Side-chain swaps in an antibody Fv against a Nocardia nitroreductase/quinone reductase family protein

How can one binding surface suit both oily and charged side chains? The site on this Nocardia nitroreductase/quinone reductase family protein presents phenylalanine, leucine and alanine alongside glutamate, lysine and arginine. Nonpolar groups generally benefit from being covered, whereas charged groups give up water at a cost. All structures and binding effects described here are computed, and none is measured.

Target sequence: MVIITTTGAKSGRAITNPLVYLPDGDRIVLIASNGGADKHPAWYFNLLADPELTLEVGSETYRGKAELVADPERTALYDRMVERLPGFAEYRDKTSREIPVFAVYRTS

Starting antibody Fv: VH: EVQLVQSGAEVKKPGSSVKVSCKASGGTFSDLVISWVRQAPGQGLEWMGGILIAYDLTNYAQKFQGRVTITADESTSTAYMELSSLRSEDTAVYYCARAYLLIGLLASWGQGTLVTVSS VL: NFMLTQPHSVSESPGKTVTISCTRSSGNIGDNSVYWYQQRPGSAPTTVIYRFDIRHSGVPDRFSGSIDSSSNSASLTISGLKTEDEADYYCQSGDTSIKTSVFGGGTKLTVL

A model of the two together, with the target as the first chain:
């Protein structure tokens, strides 16, 4: 579980979301599955507008930058999340939209 | 898999405006960020600005602030870049590109549109 | 503001290896992603490397990217050079705090 805080793309205000994540070495991976809904979550658009965010992971709070991941890496990371949490396969099956994947790199 | 097709070449006089179109296919248009980049003859690439289409949210390079307007029409899946008060140094090929971020970082590129500004 | 500096030109023989540098003038190279673009004469650019070192779809394994924090630079390395690699190469990086990005000046690669 990670708690992310993004800047609202319209409002400019801090928006907080609890998410599951995939650990990946020095970065963490966030998947904009939105439970398989046909719309991307609001935090996806927030990160496209301003990729800087705050992350709370366990007892640690730090700043990061998110980057949208292109294929084939996007699919590979999604498949790794499915191995960790099989319910993500069902999310992918529920929607025709291509589910975005972000890699988040620590900045502070 | 997003494909971008731009409008044709234009010849313009100094002081006028140009509006270049960029039609997208192969994705959900409203989910995209579209950036605009130009390249003067024999010169390098220059980022002009971009739009996060879902929110009609634009960001412009400081050099072009006040002269560039980037818009999108969801009904036609088309983004537009309008550059006003044209000068001879605005002669360039103008590209649209699908971006990973509102400030750029580009994936798919359009074919380019030559805009010639001459008296 | 910052600049990205590339060599104006590089050349090498077919089958050899070339490295194109991209040096950031201020701020840390690793704090914002670096992308690499290839532009053949008369064509639109195409993306070859995203986020420092990841090949874009369809890009041959002989293209690789890296960063070096000590020189504050990114590099594009092309091994097994082919005549079709003759093109202009641009790096790009940003600064999310001032909401801008820049391209490097570009490097003309000649394959002799």
């Amino acid at each position: 579980m990670v708690i992310i805080t993004t800047t609202g793309a319209k409002s400019g205000r801090a928006i907080t979301n609890p998410l599951v994540y995939l650990p990946d070495g020095d970065r963490i991976v966030l998947i904009a599955s939105n439970g398989g809904a046909d719309k991307h979550p609001a935090w996806y658009f927030n990160l496209l507008a301003d990729p800087e965010l705050t992350l709370e992971v366990g007892s640690e709070t730090y700043r990061g930058k998110a980057e949208l991941v292109a294929d084939p890496e996007r699919t590979a990371l999604y498949d790794r999340m499915v191995e960790r949490l099989p319910g993500f396969a069902e999310y992918r099956d529920k929607t025709s939209r291509e589910i975005p994947v972000f890699a988040v790199y620590r900045t502070s | 898999e997003v494909q971008l097709v731009q409008s044709g070449a234009e010849v313009k006089k100094p002081g006028s405006s140009v509006k270049v179109s960029c039609k997208a296919s192969g994705g959900t248009f409203s989910d995209l960020v579209i950036s605009w980049v130009r390249q003067a003859p024999g010169q390098g690439l220059e980022w002009m600005g971009g739009i996060l289409i879902a929110y009609d949210l634009t960001n412009y390079a400081q050099k072009f602030q006040g002269r560039v307007t980037i818009t999108a029409d969801e009904s036609t899946s088309t983004a537009y870049m309008e550059l006003s008060s044209l000068r001879s140094e605005d002669t360039a090929v103008y590209y649209c590109a699908r971006a990973y971020l509102l400030i750029g970082l580009l994936a798919s590129w359009g074919q380019g549109t030559l805009v010639t500004v001459s008296s | 503001n910052f600049m990205l500096t590339q060599p104006h030109s590089v050349s090498e023989s077919p089958g050899k290896t070339v490295t194109i540098s991209c040096t950031r003038s201020s701020g840390n190279i690793g704090d914002n992603s670096v992308y690499w673009y290839q532009q053949r004469p008369g064509s639109a650019p195409t993306t070859v490397i995203y986020r420092f070192d990841i090949r874009h779809s369809g890009v041959p394994d002989r293209f690789s990217g890296s960063i070096d924090s000590s020189s504050n630079s990114a590099s594009l390395t092309i091994s097994g050079l082919k005549t079709e690699d003759e093109a202009d190469y641009y790096c790009q990086s940003g600064d999310t705090s001032i909401k801008t990005s820049v391209f490097g000046g570009g490097t003309k690669l000649t394959v002799l």

Binder residues carry the prefix H: for the heavy chain or L: for the light chain, and target residues have no prefix. Numbering is sequential along each chain and follows no antibody scheme. Each variant makes one swap in the running best, which at first is the starting design. CDR denotes a complementarity-determining region, one of the antibody's binding loops.

1. Q: Would H:L101K, in CDR-H3, help or hurt the predicted interaction with the target? A: Hurt, and badly. H:Leu101 rests against Leu48 and Pro51. Lysine keeps the Pro51 contact and forms a salt bridge with Glu67, but leaves Leu48. A likely explanation is that drawing a long, charged side chain out of water beside these nonpolar residues costs more than the salt bridge returns. The starting design remains the running best.

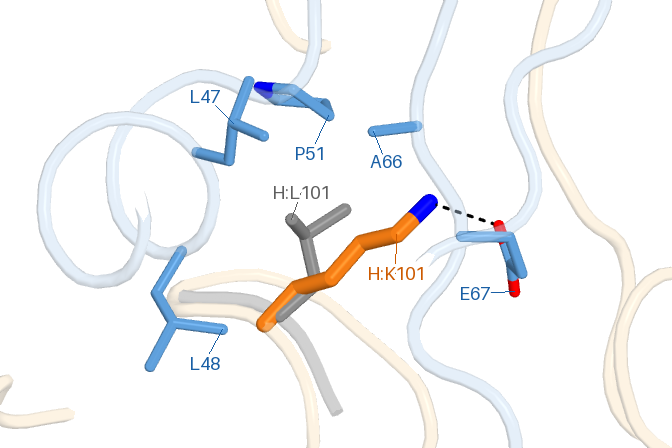
H:L101K near Leu48, Pro51 and Glu67, with the old side chain in gray, the new one in orange and target residues in blue. Only one of the repeated predictions is pictured each time, with dashes for its possible hydrogen bonds; the text follows the consensus of the predictions, so the two can differ.

2. Q: Does H:Y100A, in CDR-H3, sacrifice predicted binding strength? A: No, strength is about preserved. H:Tyr100 lies against Leu68 and Ala70, while alanine loses these contacts and only grazes Leu48. Since removing the whole ring changes so little, its packing seems to bring little net benefit. The swap is not carried forward.

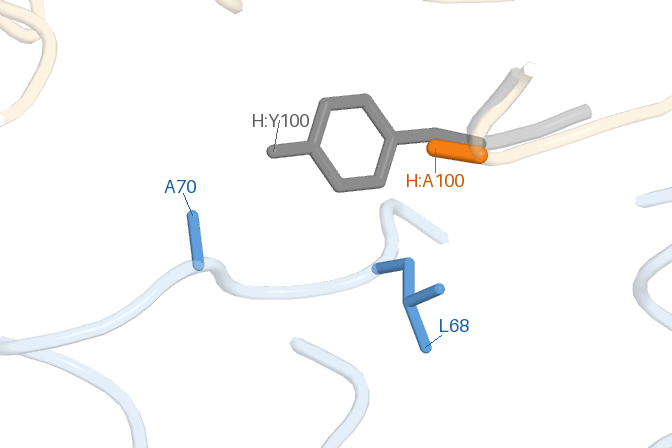
H:Y100A with target residues Leu68 and Ala70.

3. Q: Answer with up, down, or flat: how does the L:I54R variant, in CDR-L2, affect modelled binding? A: Up. L:Ile54 hardly reaches Glu73, whereas arginine forms a salt bridge with it. The new positive charge also sits near the target's Arg27, but the attraction to Glu73 apparently outweighs that repulsion. This variant becomes the running best.

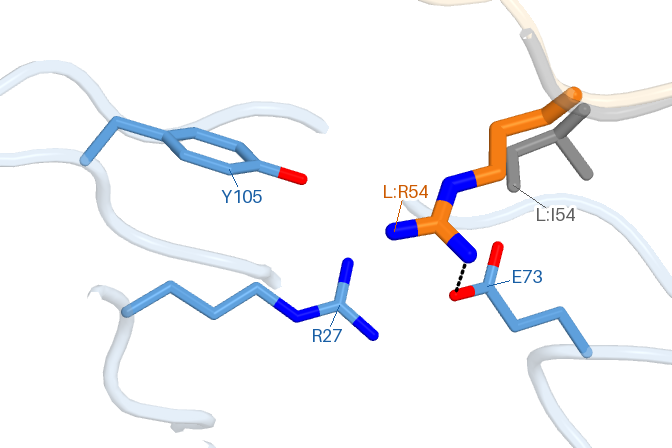
L:I54R with target residues Arg27, Glu73 and Tyr105.

4. Q: True or false: relative to the running best, H:Y55L in CDR-H2 is predicted to favor binding. A: False; binding is expected to be essentially unaffected. H:Tyr55 covers Ala9, Lys10 and Phe45, and leucine retains only Lys10. Elsewhere, H:Val33 leaves Leu48, H:Leu52 leaves Phe45, and the backbone hydrogen bond from H:Asp31 to Tyr44 disappears. New packing of H:Tyr100 on Ala70 and L:Tyr35 on Glu67 may offset those losses. The running best keeps its tyrosine.

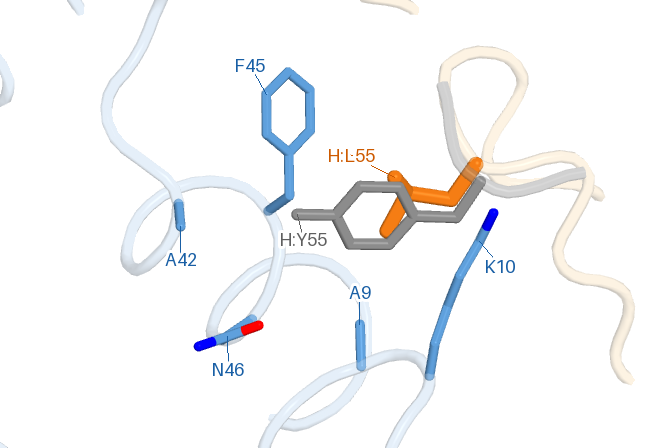
H:Y55L with target residues Ala9, Lys10 and Phe45.

5. Q: Would H:L52I, in CDR-H2, help or hurt the computed interaction? A: Neither, really. H:Leu52 touches Phe45 and Leu48, and its isomer shifts to Leu48 and Ala49. Around it, L:Lys99 gains a hydrogen bond to the Ala49 backbone as H:Leu102 stops packing on that residue, H:Tyr100 replaces L:Tyr50 against Ala70, and L:Tyr35 meets Glu67. Either hydrocarbon shape appears to suit this nonpolar patch. Leucine stays.

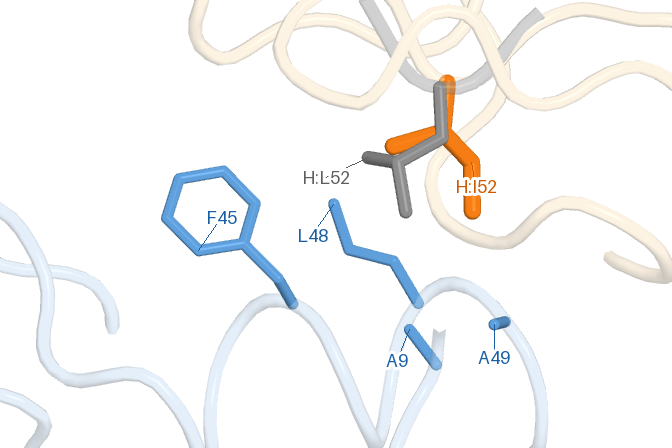
H:L52I with target residues Phe45, Leu48 and Ala49.

6. Q: Does H:Y55Q, in CDR-H2, sacrifice binding strength? A: No, predicted strength holds about steady. Glutamine reaches Ala9, Lys10 and Phase45 just as tyrosine does, suggesting that an aromatic ring is unnecessary here. H:Leu57 loses Ala9 and H:Asp31 loses its backbone hydrogen bond to Tyr44, while H:Tyr100 gains Ala70 and L:Tyr35 gains Glu67. The running best is unchanged.

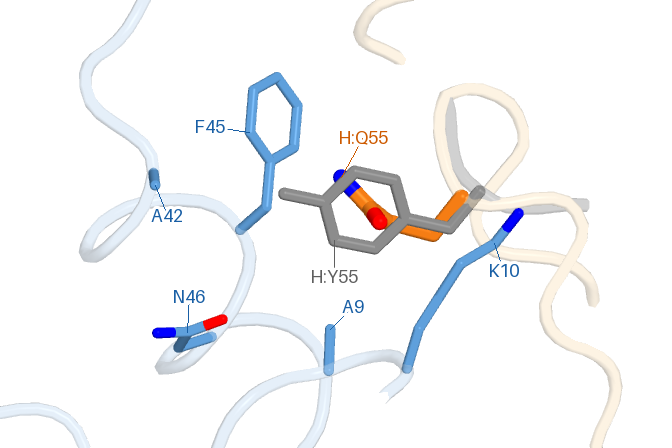
H:Y55Q with target residues Ala9, Lys10 and Phe45.

7. Q: Up, down, or flat: where does H:L52K, in CDR-H2, take predicted binding? A: Down, by a wide margin. H:Leu52 sits against Phe45 and Leu48, but the lysine variant cannot be placed reliably on the target, so its contacts are unknown. Given that isoleucine is tolerated, the trouble is plausibly a charge directed at a hydrophobic surface. The swap is dropped.

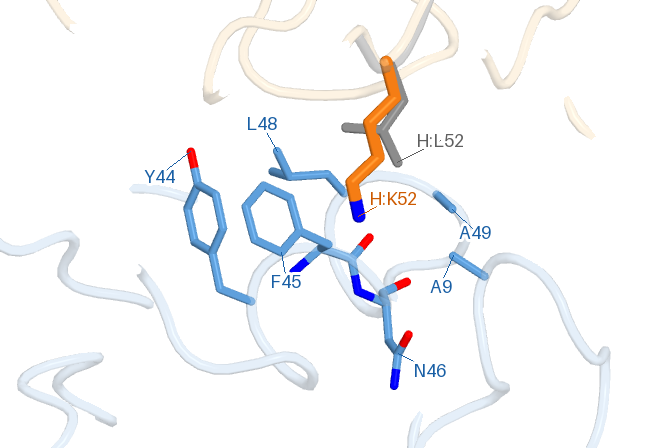
H:L52K, laid onto the pose of the earlier design, with target residues Phe45, Leu48 and Ala49.

8. Q: True or false: compared with the running best, H:Y100L in CDR-H3 would favor binding. A: False; modelled binding is much the same. In the current running best, H:Tyr100 packs only against Leu68, and leucine does likewise. An aliphatic side chain seems to serve as well as the ring. Tyrosine is retained.

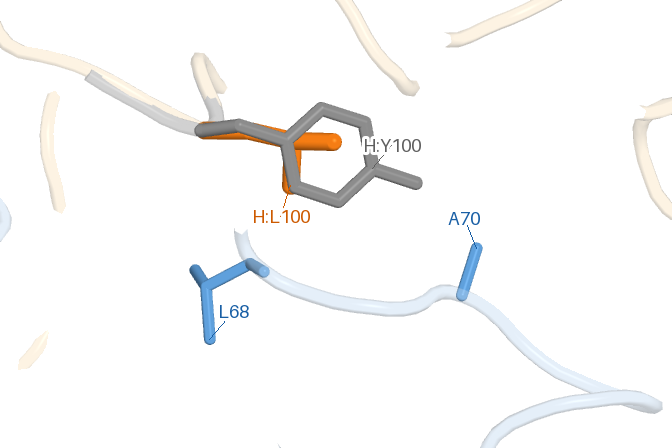
H:Y100L with target residues Leu68 and Ala70.

9. Q: Would H:A54I, in CDR-H2, be expected to help or hurt the interaction? A: Help, and greatly. Both alanine and isoleucine contact Phe45, but the larger, branched side chain probably shields more of the ring from water. H:Asp31 also settles against Phe45 while losing its backbone hydrogen bond to Tyr44, and H:Leu52 slips off the ring. H:Tyr100 gains Ala70 and L:Tyr35 gains Glu67, though these shifts also occur in neutral variants and are unlikely to explain the gain. This variant, which also carries L:I54R, becomes the running best.

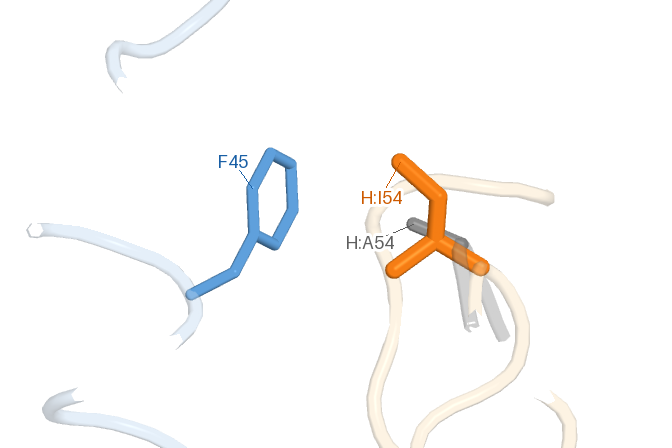
H:A54I with target residue Phe45.

10. Q: Does H:Y100M, in CDR-H3, sacrifice computed binding strength? A: No, strength is roughly preserved. H:Tyr100 now touches Leu68 and Ala70, and methionine keeps only Leu68. Together with the alanine and leucine variants, this suggests that the position is fairly indifferent to size and shape among uncharged side chains. The running best stands.

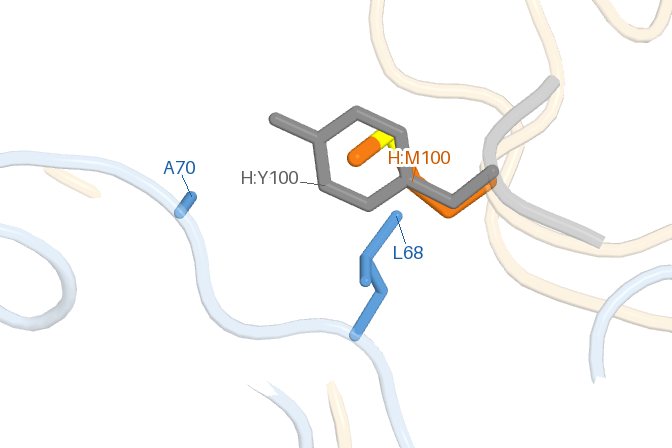
H:Y100M with target residues Leu68 and Ala70.

11. Q: Answer with up, down, or flat: how does L:R54E, in CDR-L2, affect predicted binding? A: Down. Glutamate still touches Glu73, but the arginine's salt bridge gives way to neighboring negative charges. Although the repulsion between L:Arg54 and Arg27 is gone, L:Arg51 now lies close to Arg27 and hydrogen-bonds to Tyr105. The isoleucine, arginine and glutamate results all fit the idea that complementing Glu73 is what matters here. Arginine stays.

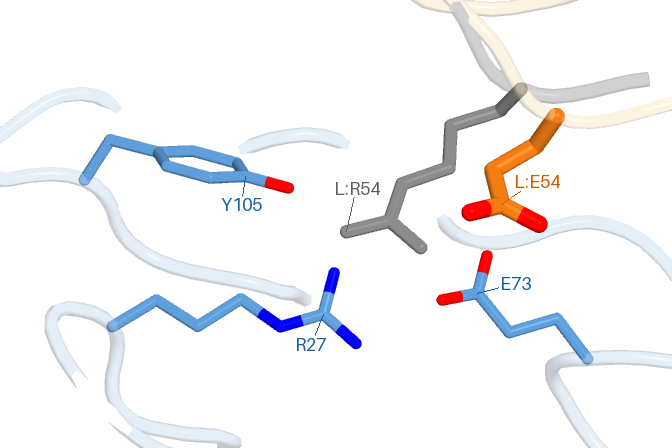
L:R54E with target residues Arg27, Glu73 and Tyr105.

12. Q: True or false: relative to the running best, H:L101G in CDR-H3 is predicted to favor binding. A: True. Leucine's packing against Leu48 and Pro51 is lost, and glycine merely brushes Leu48, so the contacts do not explain the gain. Glycine may relieve crowding or allow a more comfortable loop conformation. The result also suggests that lysine's penalty here comes from its charge or bulk more than from leaving Leu48. The swap joins the running best.

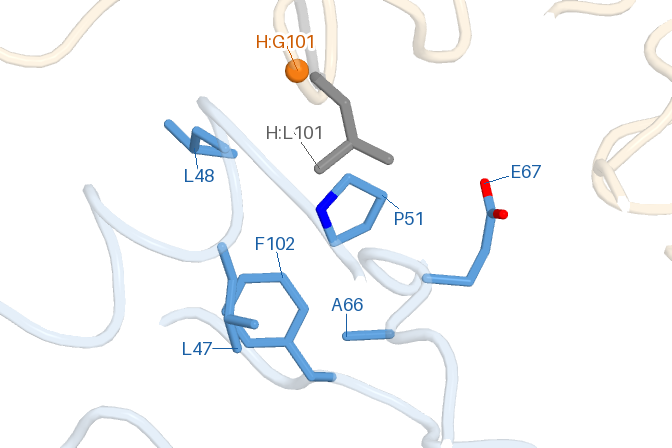
H:L101G with target residues Leu48, Pro51 and Glu67.

13. Q: Would L:S33Y, in CDR-L1, help or hurt the modelled interaction? A: Hurt. L:Ser33 hydrogen-bonds to Glu67, whereas tyrosine lies against Lys65 and Glu67 and bonds to the Lys65 backbone. Elsewhere, H:Leu57 gains Ala9 and L:Tyr50 moves from Ala70 to Glu67, but the L:Arg54 salt bridge to Glu73 and the L:Thr96 hydrogen bond to Lys65 both disappear. The bulky ring seems to make its own contacts at its neighbors' expense. Serine is kept.

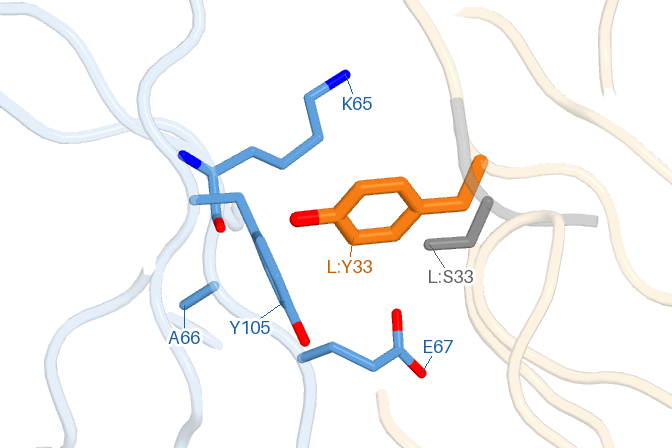
L:S33Y with target residues Lys65, Glu67 and Tyr105.

14. Q: Does L:Y50L, in the light-chain framework, sacrifice binding strength? A: No, strength is predicted to be largely preserved. L:Tyr50 rests on Ala70 and hydrogen-bonds to Glu73, while leucine makes only glancing contact with Glu67 and Ala70. L:Thr96 also loses its packing and hydrogen bond with Lys65. These interactions apparently add little, perhaps because water can satisfy the polar groups about as well. The swap is not adopted.

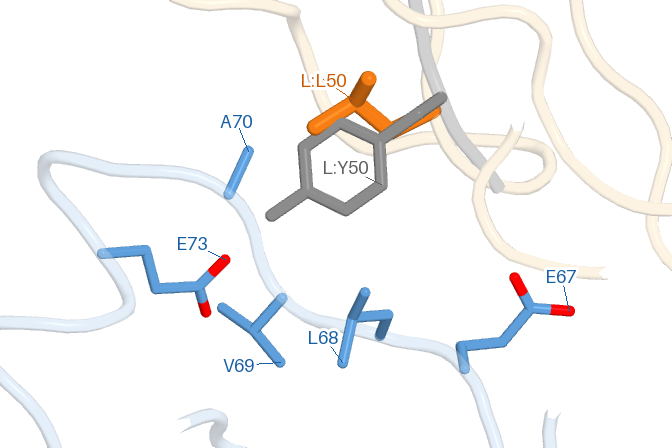
L:Y50L with target residues Glu67, Ala70 and Glu73.

15. Q: Up, down, or flat: what does L:S33K, in CDR-L1, do to computed binding? A: Down. Lysine replaces serine's hydrogen bond to Glu67 with packing and a salt bridge, but L:Tyr35 loses its own hydrogen bond and packing with that glutamate. L:Tyr50 leaves Ala70, H:Leu57 gains Ala9, and L:Arg51 bonds to Tyr105 while nearing the like-charged Arg27. As with tyrosine, a larger side chain probably disturbs a polar network that serine fits. The running best is unchanged.

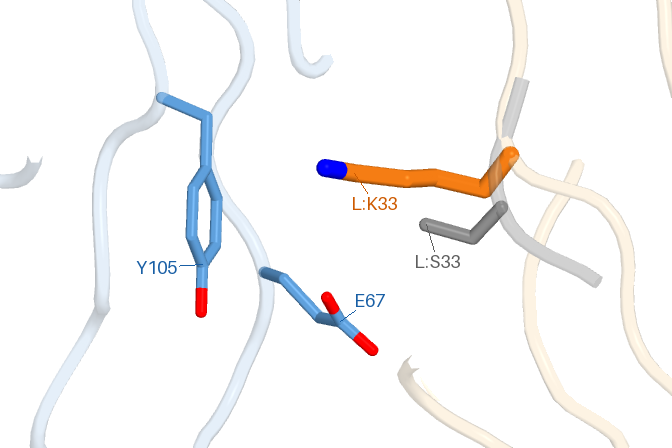
L:S33K with target residues Glu67 and Tyr105.

16. Q: True or false: against the running best, L:T96I in CDR-L3 would favor binding. A: False; predicted binding is about the same. L:Thr96 touches Pro51, Glu52 and Lys65 and hydrogen-bonds to Glu52 and Lys65. Isoleucine keeps only the packing on Pro51 and Glu52. Its extra nonpolar surface may compensate, or the hydrogen bonds may be worth little to begin with. Threonine stays.

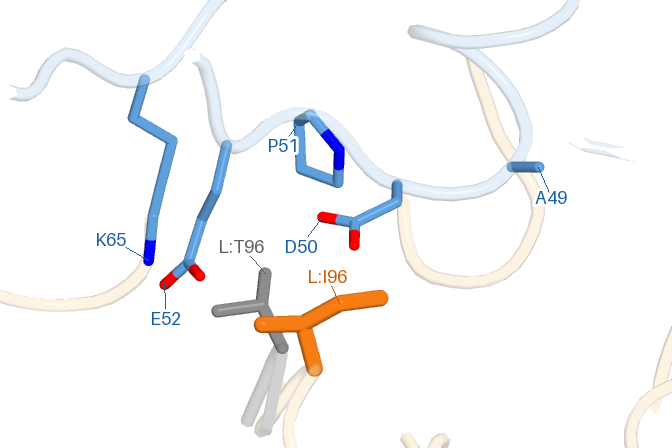
L:T96I with target residues Pro51, Glu52 and Lys65.

The best design overall is variant 12, which combines L:I54R, H:A54I and H:L101G. It is predicted to bind far better than the starting design, and its interface is modelled with confidence.

Final sequence: VH: EVQLVQSGAEVKKPGSSVKVSCKASGGTFSDLVISWVRQAPGQGLEWMGGILIIYDLTNYAQKFQGRVTITADESTSTAYMELSSLRSEDTAVYYCARAYGLIGLLASWGQGTLVTVSS VL: NFMLTQPHSVSESPGKTVTISCTRSSGNIGDNSVYWYQQRPGSAPTTVIYRFDRRHSGVPDRFSGSIDSSSNSASLTISGLKTEDEADYYCQSGDTSIKTSVFGGGTKLTVL

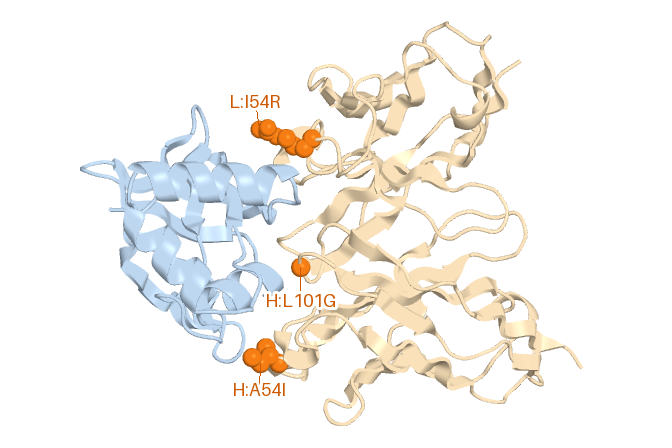
The whole final complex, with the target in pale blue, the binder in pale orange and the swaps L:I54R, H:A54I and H:L101G marked by orange spheres.

What does this target want from a binder? The predictions favor hydrophobic cover from the heavy chain over Phe45 and Leu48, with isoleucine at H:54 and leucine or isoleucine at H:52. In the final model, H:Val33 also rests on Leu48, and H:Leu102 forms a backbone-to-backbone hydrogen bond with it, though neither position is varied. At H:101, glycine is preferred to leucine despite making less contact.

On the charged side of the site, the predictions favor arginine at L:54 to pair with Glu73, and a small hydrogen-bonding serine at L:33 that shares Glu67 with L:Tyr35. Positions H:55, H:100, L:50 and L:96 touch the target but accept the replacements tried with little computed effect.

The choices to avoid, by these predictions, are lysine at H:52 or H:101, a negative charge at L:54 and bulk at L:33. A new salt bridge appears worthwhile only where its charge stays clear of the nonpolar patch and its side chain leaves neighboring interactions intact.